The target is the putative septation protein SpoVG, from bacteria.

Target sequence: MKITEVKVYPSREGGRLKAYATIVFENSFIVRDLKVIEGHKGLFVSMPSRRRKDGSFRDIVHPLNSETRKMIEDMIIQEYERAQSSGDFASLKEDNQ

Starting nanobody (both chains numbered sequentially, with no antibody scheme): QVQLVESGGGLVQAGGSLRLSCGASGTDDFIFDMGWYRQASGKQRELVASIQIDGEKFYADSVKGRFTISRDNAKNTVYLQMNSLKPEDTAVYYCKATVYYDYEHYDYWGQGTQVTVSS

Co-folded model of the target and the binder:
Amino acid sequence: MKITEVKVYPSREGGRLKAYATIVFENSFIVRDLKVIEGHKGLFVSMPSRRRKDGSFRDIVHPLNSETRKMIEDMIIQEYERAQSSGDFASLKEDNQ
Amino acid sequence: QVQLVESGGGLVQAGGSLRLSCGASGTDDFIFDMGWYRQASGKQRELVASIQIDGEKFYADSVKGRFTISRDNAKNTVYLQMNSLKPEDTAVYYCKATVYYDYEHYDYWGQGTQVTVSS
Repeated sequence: MKITEVKVYPSREGGRLKAYATIVFENSFIVRDLKVIEGHKGLFVSMPSRRRKDGSFRDIVHPLNSETRKMIEDMIIQEYERAQSSGDFASLKEDNQ
Repeated sequence: QVQLVESGGGLVQAGGSLRLSCGASGTDDFIFDMGWYRQASGKQRELVASIQIDGEKFYADSVKGRFTISRDNAKNTVYLQMNSLKPEDTAVYYCKATVYYDYEHYDYWGQGTQVTVSS
């Protein structure tokens, strides 16, 4: 399973939330609302999640194995670092929702 | 272990204001969401307000327009400004933090702070 596109959007909230991300698999399947986060061991990526009525959260899209998790994280973090150094982030209006 | 310390509770007359604070310590992990729940005597604990790391907020209908939640992500601290307090707001207020670690959301709770609104 191949990631064919990664877009990274800067966060305006500051702090540990650095960016939002969108990925496309096989030019055919899109995942939105991933987040690039600064943890104590460096950057990592959180998956899309939903808030339930009682305030609890569940991931609604996530990798099923560590190899796939690492692939997704590495590709998103690499794109974040490229965009940060070049100033070439994706437009927030294209993925503002 | 994540520890949550609430402050700012107390006794106030109806129409008054209080500001609750809750600081989280004891984790290097990511705190995805912070919020406030309350439990009145003889009732179930209910969600009052919460705020995610990206600033997205939730308010219960009973407090909309009167309560304001805010978050200082650098300090892992959440605040609840409670205005126009009513006797019905009397409850123990609990802070909750949701930590995201290894694909899981883990909820941690404070010990609670009493808010009493006299008529």

All structures and binding outcomes here were computational predictions, and none was backed by experiment.

## Mutant 1: position 32

Tryptophan in place of Phe32, in the binder's CDR1, was expected to raise affinity for the target. The starting design had no reliable placement on SpoVG, whereas the mutant settled with Trp32 against the target's Lys35, Ser46, Ser49 and Phe57. The broad indole ring probably supplied enough surface across these strand residues to anchor the loop. This mutant became the incumbent.

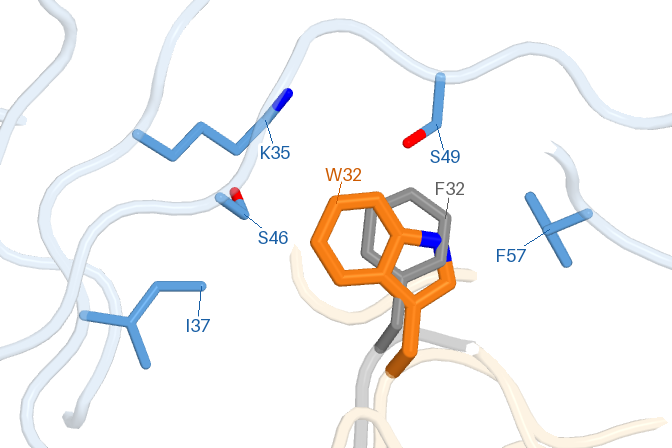
Tryptophan in place of binder Phe32 near target Lys35, Ile37, Ser46, Ser49 and Phe57, with the old side chain gray, the new one orange and target residues blue. The close-ups each come from a single predicted structure, whose polar contacts are dashed; the discussion ignores those that don't recur across predictions.

## Mutant 2: position 28

With glutamate in place of Asp28 in CDR1, predicted engagement of the target was essentially unchanged. Asp28 had made backbone hydrogen bonds to the target's Arg16 and His40 and rested against His40, while Glu28 only grazed Arg16. Giving up those contacts cost little, suggesting that they carried little of the interface. The incumbent stayed.

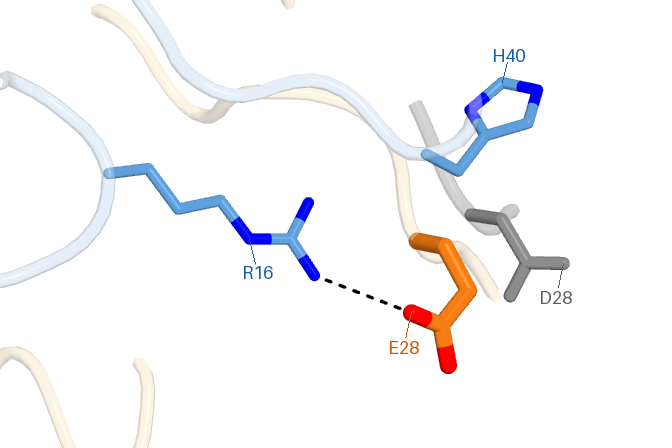
Glutamate in place of binder Asp28, with target Arg16 and His40.

## Mutant 3: position 52

For tryptophan in place of Gln52 in CDR2, the predicted binding outlook was strongly negative. Gln52 had hydrogen-bonded to the target's Arg51 and lain against both Arg51 and Phe57. With tryptophan, the binder could no longer be placed with confidence. A rigid double ring may have been too bulky for a space that suited a slim, flexible amide. The mutation was dropped.

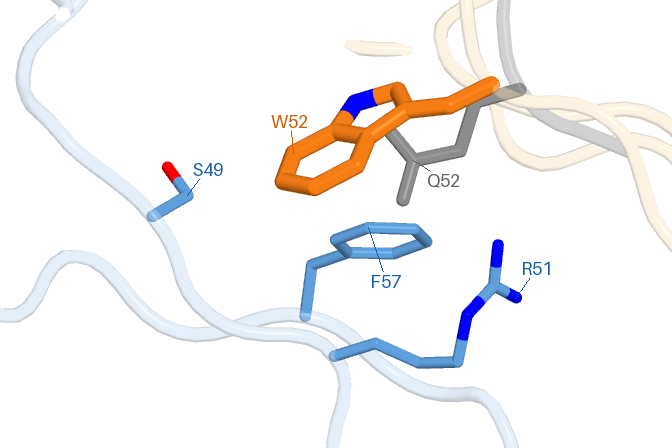
Tryptophan in place of binder Gln52, with target Ser49, Arg51 and Phe57.

## Mutant 4: position 105

Tyrosine in place of His105 in CDR3 was predicted to strengthen binding. Histidine had touched only the target's Phe57. Tyrosine kept that contact, extended along Arg58 and Asp59, and hydrogen-bonded to Ser49 and Asp59. Its longer reach apparently let the ring cover the strand while the hydroxyl found polar partners. The mutant took over as incumbent.

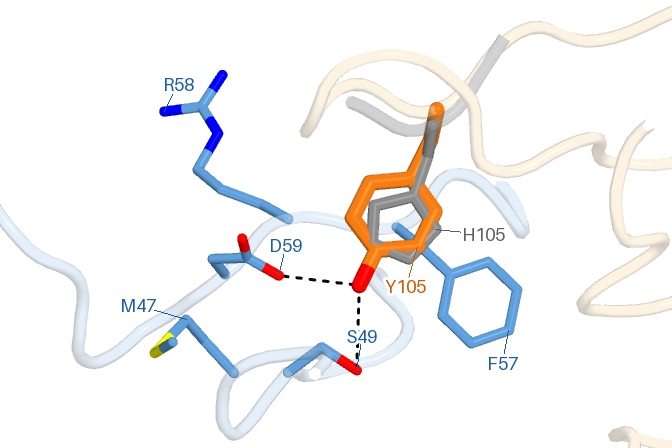
Tyrosine in place of binder His105, with target Met47, Ser49, Phe57, Arg58 and Asp59.

## Mutant 5: position 33

The computed outcome of asparagine in place of Asp33 in CDR1 was a loss of engagement. Both side chains lay against the target's Phe57, so the contacts did not explain the difference. The mutation removed a negative charge while leaving a polar group of similar size beside the aromatic ring. The incumbent kept Asp33.

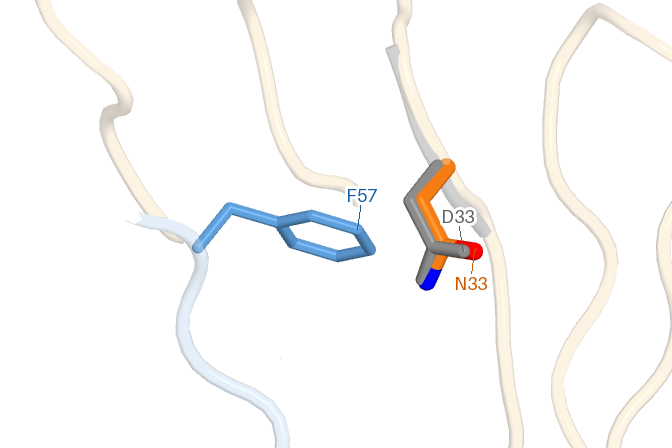
Asparagine in place of binder Asp33, with target Phe57.

## Mutant 6: positions 30 and 53

With leucine in place of Phe30 in CDR1 and phenylalanine in place of Ile53 in CDR2, the modelled binding outlook was positive. Leu30 sat against the target's Arg16 and Ile37, as Phe30 had. Phe53 retained isoleucine's contact with the target's Leu17 and also reached Ile37, plausibly covering this hydrophobic patch more fully.

Elsewhere, binder Ser50 gained a hydrogen bond to target Arg51, while binder Trp32 and Tyr100 drew away from target Lys35 and Ser46, respectively. This mutant alone could not divide the credit between its mutations, and both passed into the new incumbent.

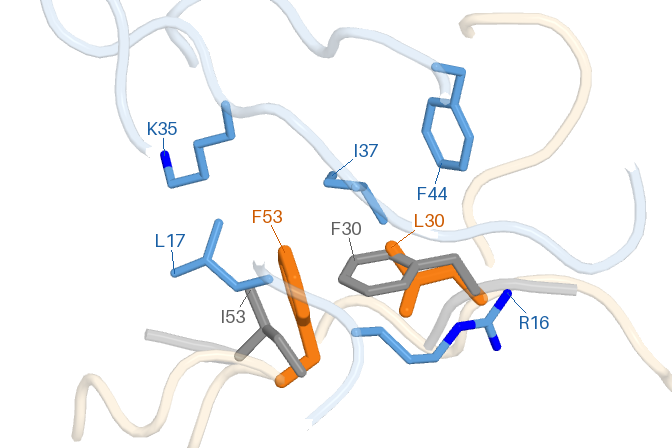
Leucine in place of binder Phe30 and phenylalanine in place of Ile53, with target Arg16, Leu17, Lys35, Ile37 and Phe44.

## Mutant 7: positions 58 and 105

Leucine in place of Phe58 in CDR2, together with phenylalanine in place of Tyr105, was expected to lower affinity. Leu58 rested on the target's Arg51, which Phe58 had only brushed, and binder Tyr100 regained target Ser46. Phe105 lay against the target's Ser49, Phe57 and Arg58, but had no hydroxyl to bond with Ser49 or Asp59 and no longer touched Asp59. Those missing bonds were a plausible cause, although the mutation at 58 could also have contributed. Neither mutation was kept.

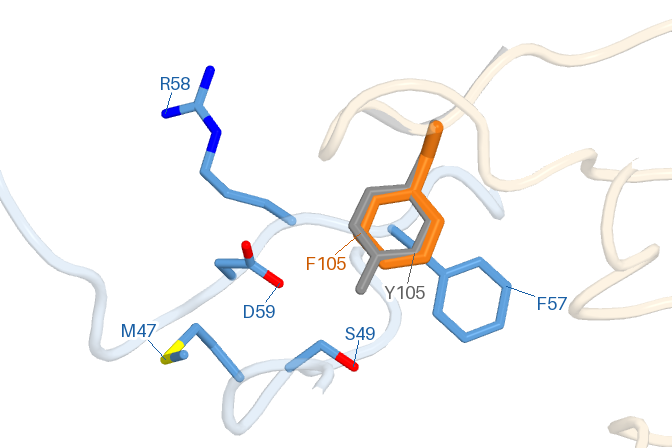
Phenylalanine in place of binder Tyr105, with target Met47, Ser49, Phe57, Arg58 and Asp59.

## Mutant 8: position 105

Asparagine in place of Tyr105 brought a large loss in predicted engagement. Tyrosine's hydrogen bonds and its packing along the target's Phe57, Arg58 and Asp59 gave way to a complex with no dependable arrangement. Asparagine can form hydrogen bonds, but it is short and has no ring. Taken with histidine and phenylalanine, this suggested a site that favored an aromatic ring with a polar tip at full reach. Tyr105 remained.

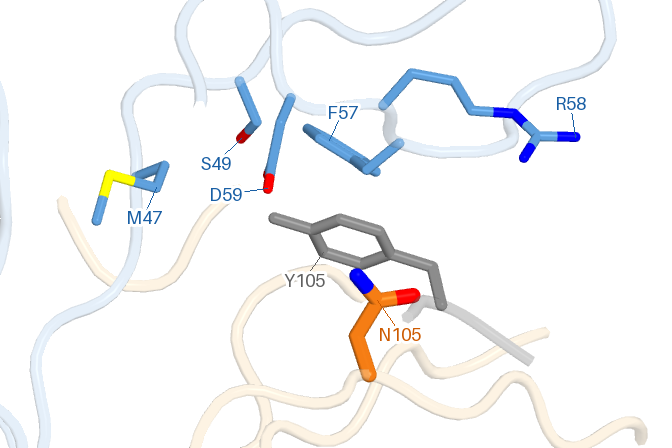
Asparagine in place of binder Tyr105, with target Met47, Ser49, Phe57, Arg58 and Asp59.

## Mutant 9: positions 52 and 103

For phenylalanine in place of Gln52 combined with glutamine in place of Tyr103 in CDR3, the computed binding outlook was negative. Gln52 had rested on the target's Phe57, whereas Phe52 met Lys35 instead. Gln103 stayed against Arg69 on the target's helix, as tyrosine had, and added a hydrogen bond to it. Binder Asp54 also gained a hydrogen bond to target Tyr20, while binder Asp28 left target His40.

The added polar contacts were not enough. The result fitted the earlier trouble with an aromatic residue at 52, but losing the ring at 103 could equally have mattered. The incumbent stood.

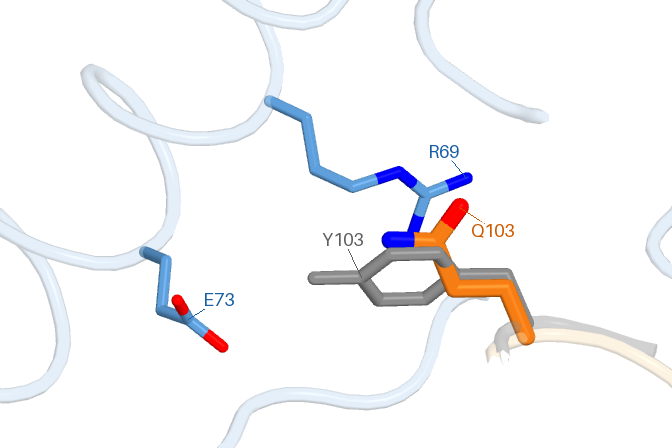
Glutamine in place of binder Tyr103, with target Arg69 and Glu73.

## Mutant 10: position 107

Serine in place of Asp107 in CDR3 was expected to leave affinity about intact. Aspartate had only skimmed the target's Ser56, and serine made no lasting contact, as would fit a position at the rim of the interface. The binder's framework Tyr37 gained a hydrogen bond to the backbone of target Asp54, while binder Ser50 lost its bond to target Arg51. The mutation was not adopted.

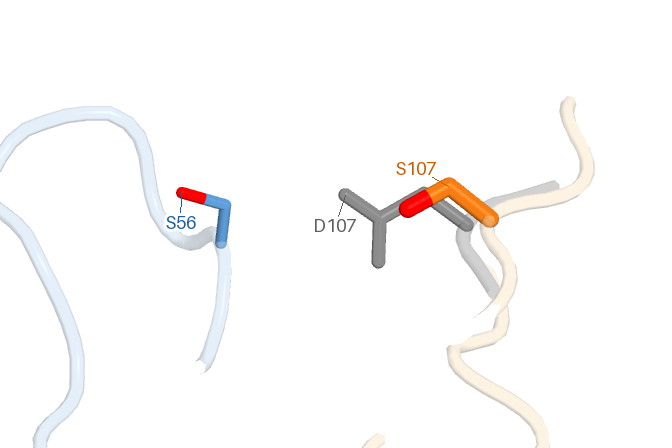
Serine in place of binder Asp107, with target Ser56.

## Mutant 11: position 100

The modelled outcome of arginine in place of Tyr100 in CDR3 was a severe loss of engagement. Tyrosine had lain against the target's Phe44, and arginine instead formed a salt bridge with the target's Asp59. Binder Tyr105 lost its packing against that same aspartate, and binder Asp28 lost target His40. The new charge pair apparently could not repay the loss of aromatic packing and the disturbance to Tyr105. The incumbent kept Tyr100.

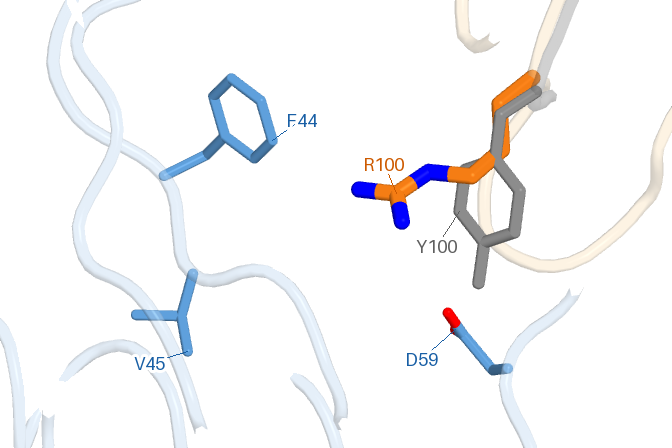
Arginine in place of binder Tyr100, with target Phe44, Val45 and Asp59, and the old binder laid onto the new pose.

## Mutant 12: position 98

With leucine in place of Thr98 in CDR3, the predicted binding outlook was unfavorable. Either residue touched the target's Phe57, but in the mutant, binder Tyr105 lost contact with target Arg58. Binder Tyr37 again bonded to the backbone of target Asp54. The larger leucine may have crowded the residues gathered around Phe57 and nudged Tyr105 aside. Thr98 was retained.

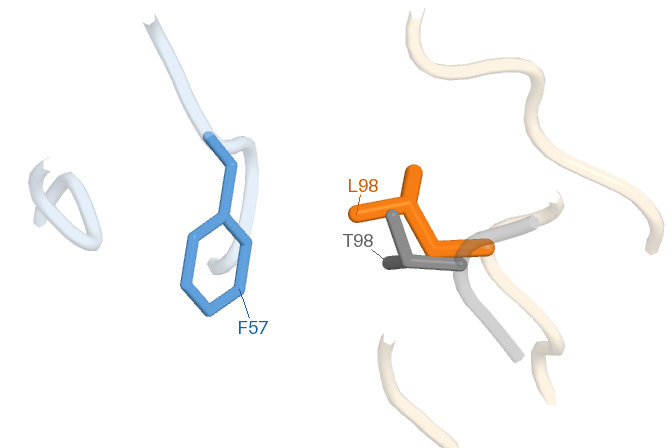
Leucine in place of binder Thr98, with target Phe57.

## Mutant 13: position 28

Serine in place of Asp28 was predicted to make little difference to affinity. In this incumbent, Asp28 leaned on the target's His40, whereas Ser28 made a backbone hydrogen bond to the target's Arg16. Binder Ser50 lost its bond to target Arg51. Since both a longer acid and a small neutral residue had been tolerated, neither length nor charge seemed critical here. The incumbent was unchanged.

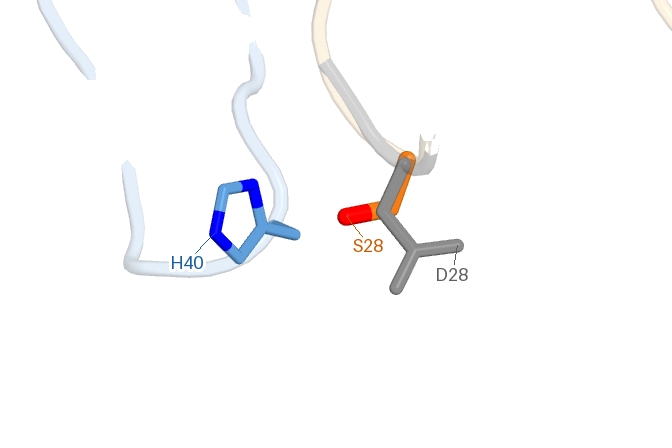
Serine in place of binder Asp28, with target His40.

## Mutant 14: position 53

Isoleucine in place of Phe53, a return to the starting residue, reduced computed engagement. Phenylalanine had covered the target's Leu17 and Ile37, while isoleucine made only glancing contact with Glu13 and Leu17. New packing of binder Asp54 against target Tyr20 and Lys35 did not compensate, nor did the bond from binder Tyr37 to the target's Asp54 backbone.

Because Leu30 was still present, this reversal showed that Phe53 contributed in its own right, probably by spanning the hydrophobic patch. Phe53 stayed in the incumbent.

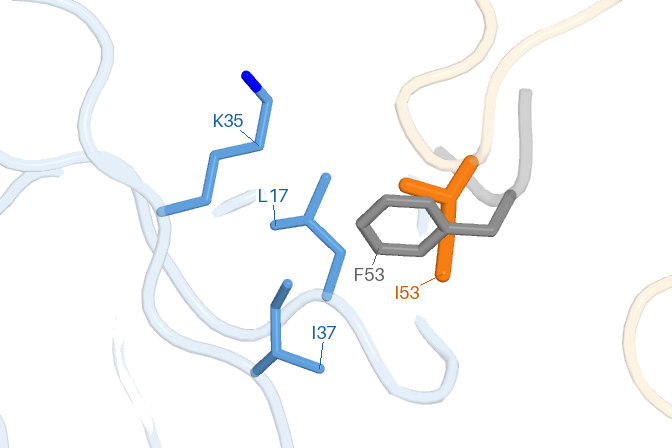
Isoleucine in place of binder Phe53, with target Leu17, Lys35 and Ile37.

## Mutant 15: position 50

For arginine in place of Ser50 in CDR2, the modelled binding outlook was roughly neutral. Serine's hydrogen bond to the target's Arg51 was replaced by packing that brought like charges close, and binder Lys96 also ended up near Arg51. Binder Tyr37 gained a hydrogen bond to that arginine, while binder Gln52 left target Phe57. The added contact may have offset the repulsion, but with no net gain the incumbent kept Ser50.

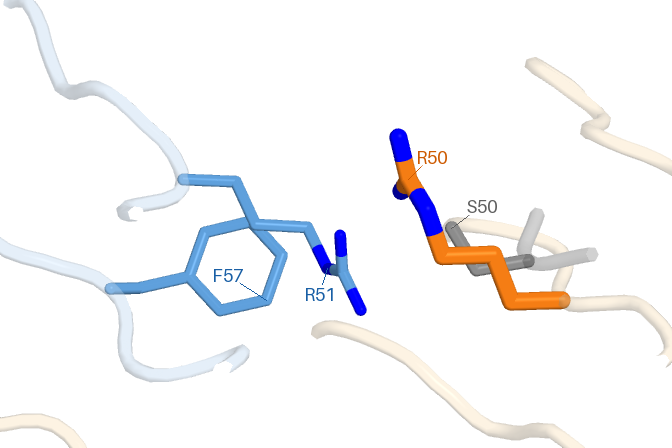
Arginine in place of binder Ser50, with target Arg51 and Phe57.

## Mutant 16: position 33

Alanine in place of Asp33 was expected to raise affinity. In this incumbent, Asp33 formed a salt bridge with the target's Arg51 as well as touching Phe57, and alanine kept only the Phe57 contact. Binder Ser50 lost its bond to Arg51, and binder Tyr37 bonded to the target's Asp54 backbone. That same exchange had occurred in mutant 10 without benefit, so it was unlikely to be the whole explanation.

Removing charge alone was also an unlikely cause, since asparagine had fared worse in an earlier background. One reading was that a polar group was costly to bury beside Phe57: aspartate could partly repay that cost through its charge, asparagine could not, and alanine avoided it. The mutation was carried forward.

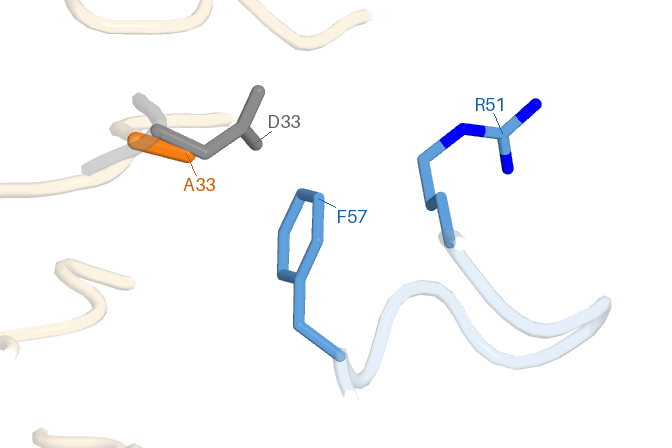
Alanine in place of binder Asp33, with target Arg51 and Phe57.

## The design and the target's preferences

Mutant 16 was the best design overall, carrying Leu30, Trp32, Ala33, Phe53 and Tyr105. Its predicted binding was far better than that of the starting nanobody, and its interface was modelled with confidence.

Final sequence: QVQLVESGGGLVQAGGSLRLSCGASGTDDLIWAMGWYRQASGKQRELVASIQFDGEKFYADSVKGRFTISRDNAKNTVYLQMNSLKPEDTAVYYCKATVYYDYEYYDYWGQGTQVTVSS

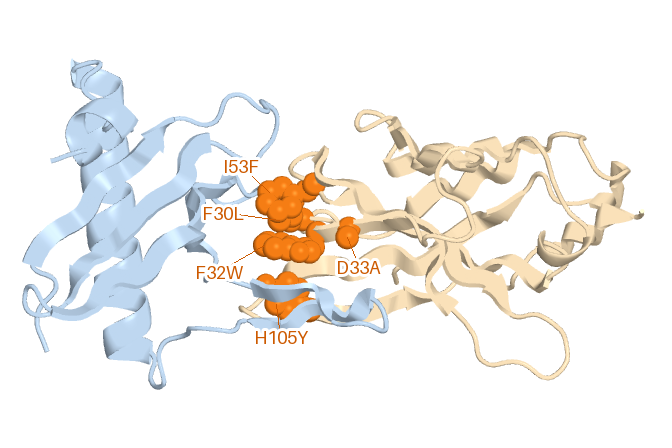
The whole final complex, with the target pale blue, the binder pale orange and the side chains that differ from the start as orange spheres.

The predictions favored a binder built around the target's Phe57, which was contacted by binder Trp32, Ala33, Gln52, Thr98 and Tyr105. Large rings suited positions 32 and 105, with tryptophan also reaching target Ser46 and tyrosine running along target Arg58 and hydrogen-bonding to Asp59. The positions between them did best with less bulk: a small nonpolar side chain at 33, glutamine at 52 and threonine at 98.

Further out, the predictions favored phenylalanine at binder position 53 over target Leu17 and Ile37, and tyrosine at 100 against target Phe44. Binder Leu30 lay on target Arg16 and Ile37, binder Phe58 on Arg51 and binder Tyr103 on Arg69, though none of these positions was tested alone. Binder Tyr37 and Lys96 bonded to the target backbone at Asp54 and Gly55, respectively. Binder positions 28, 50 and 107 tolerated the replacements tried.

The predictions argued against added bulk at 52 or 98, asparagine at 33, and giving up the rings at 53, 100 or 105. They also gave little reason to pursue salt bridges at the expense of packing: the design that gained one at position 100 fared far worse, and the design that surrendered one at position 33 improved.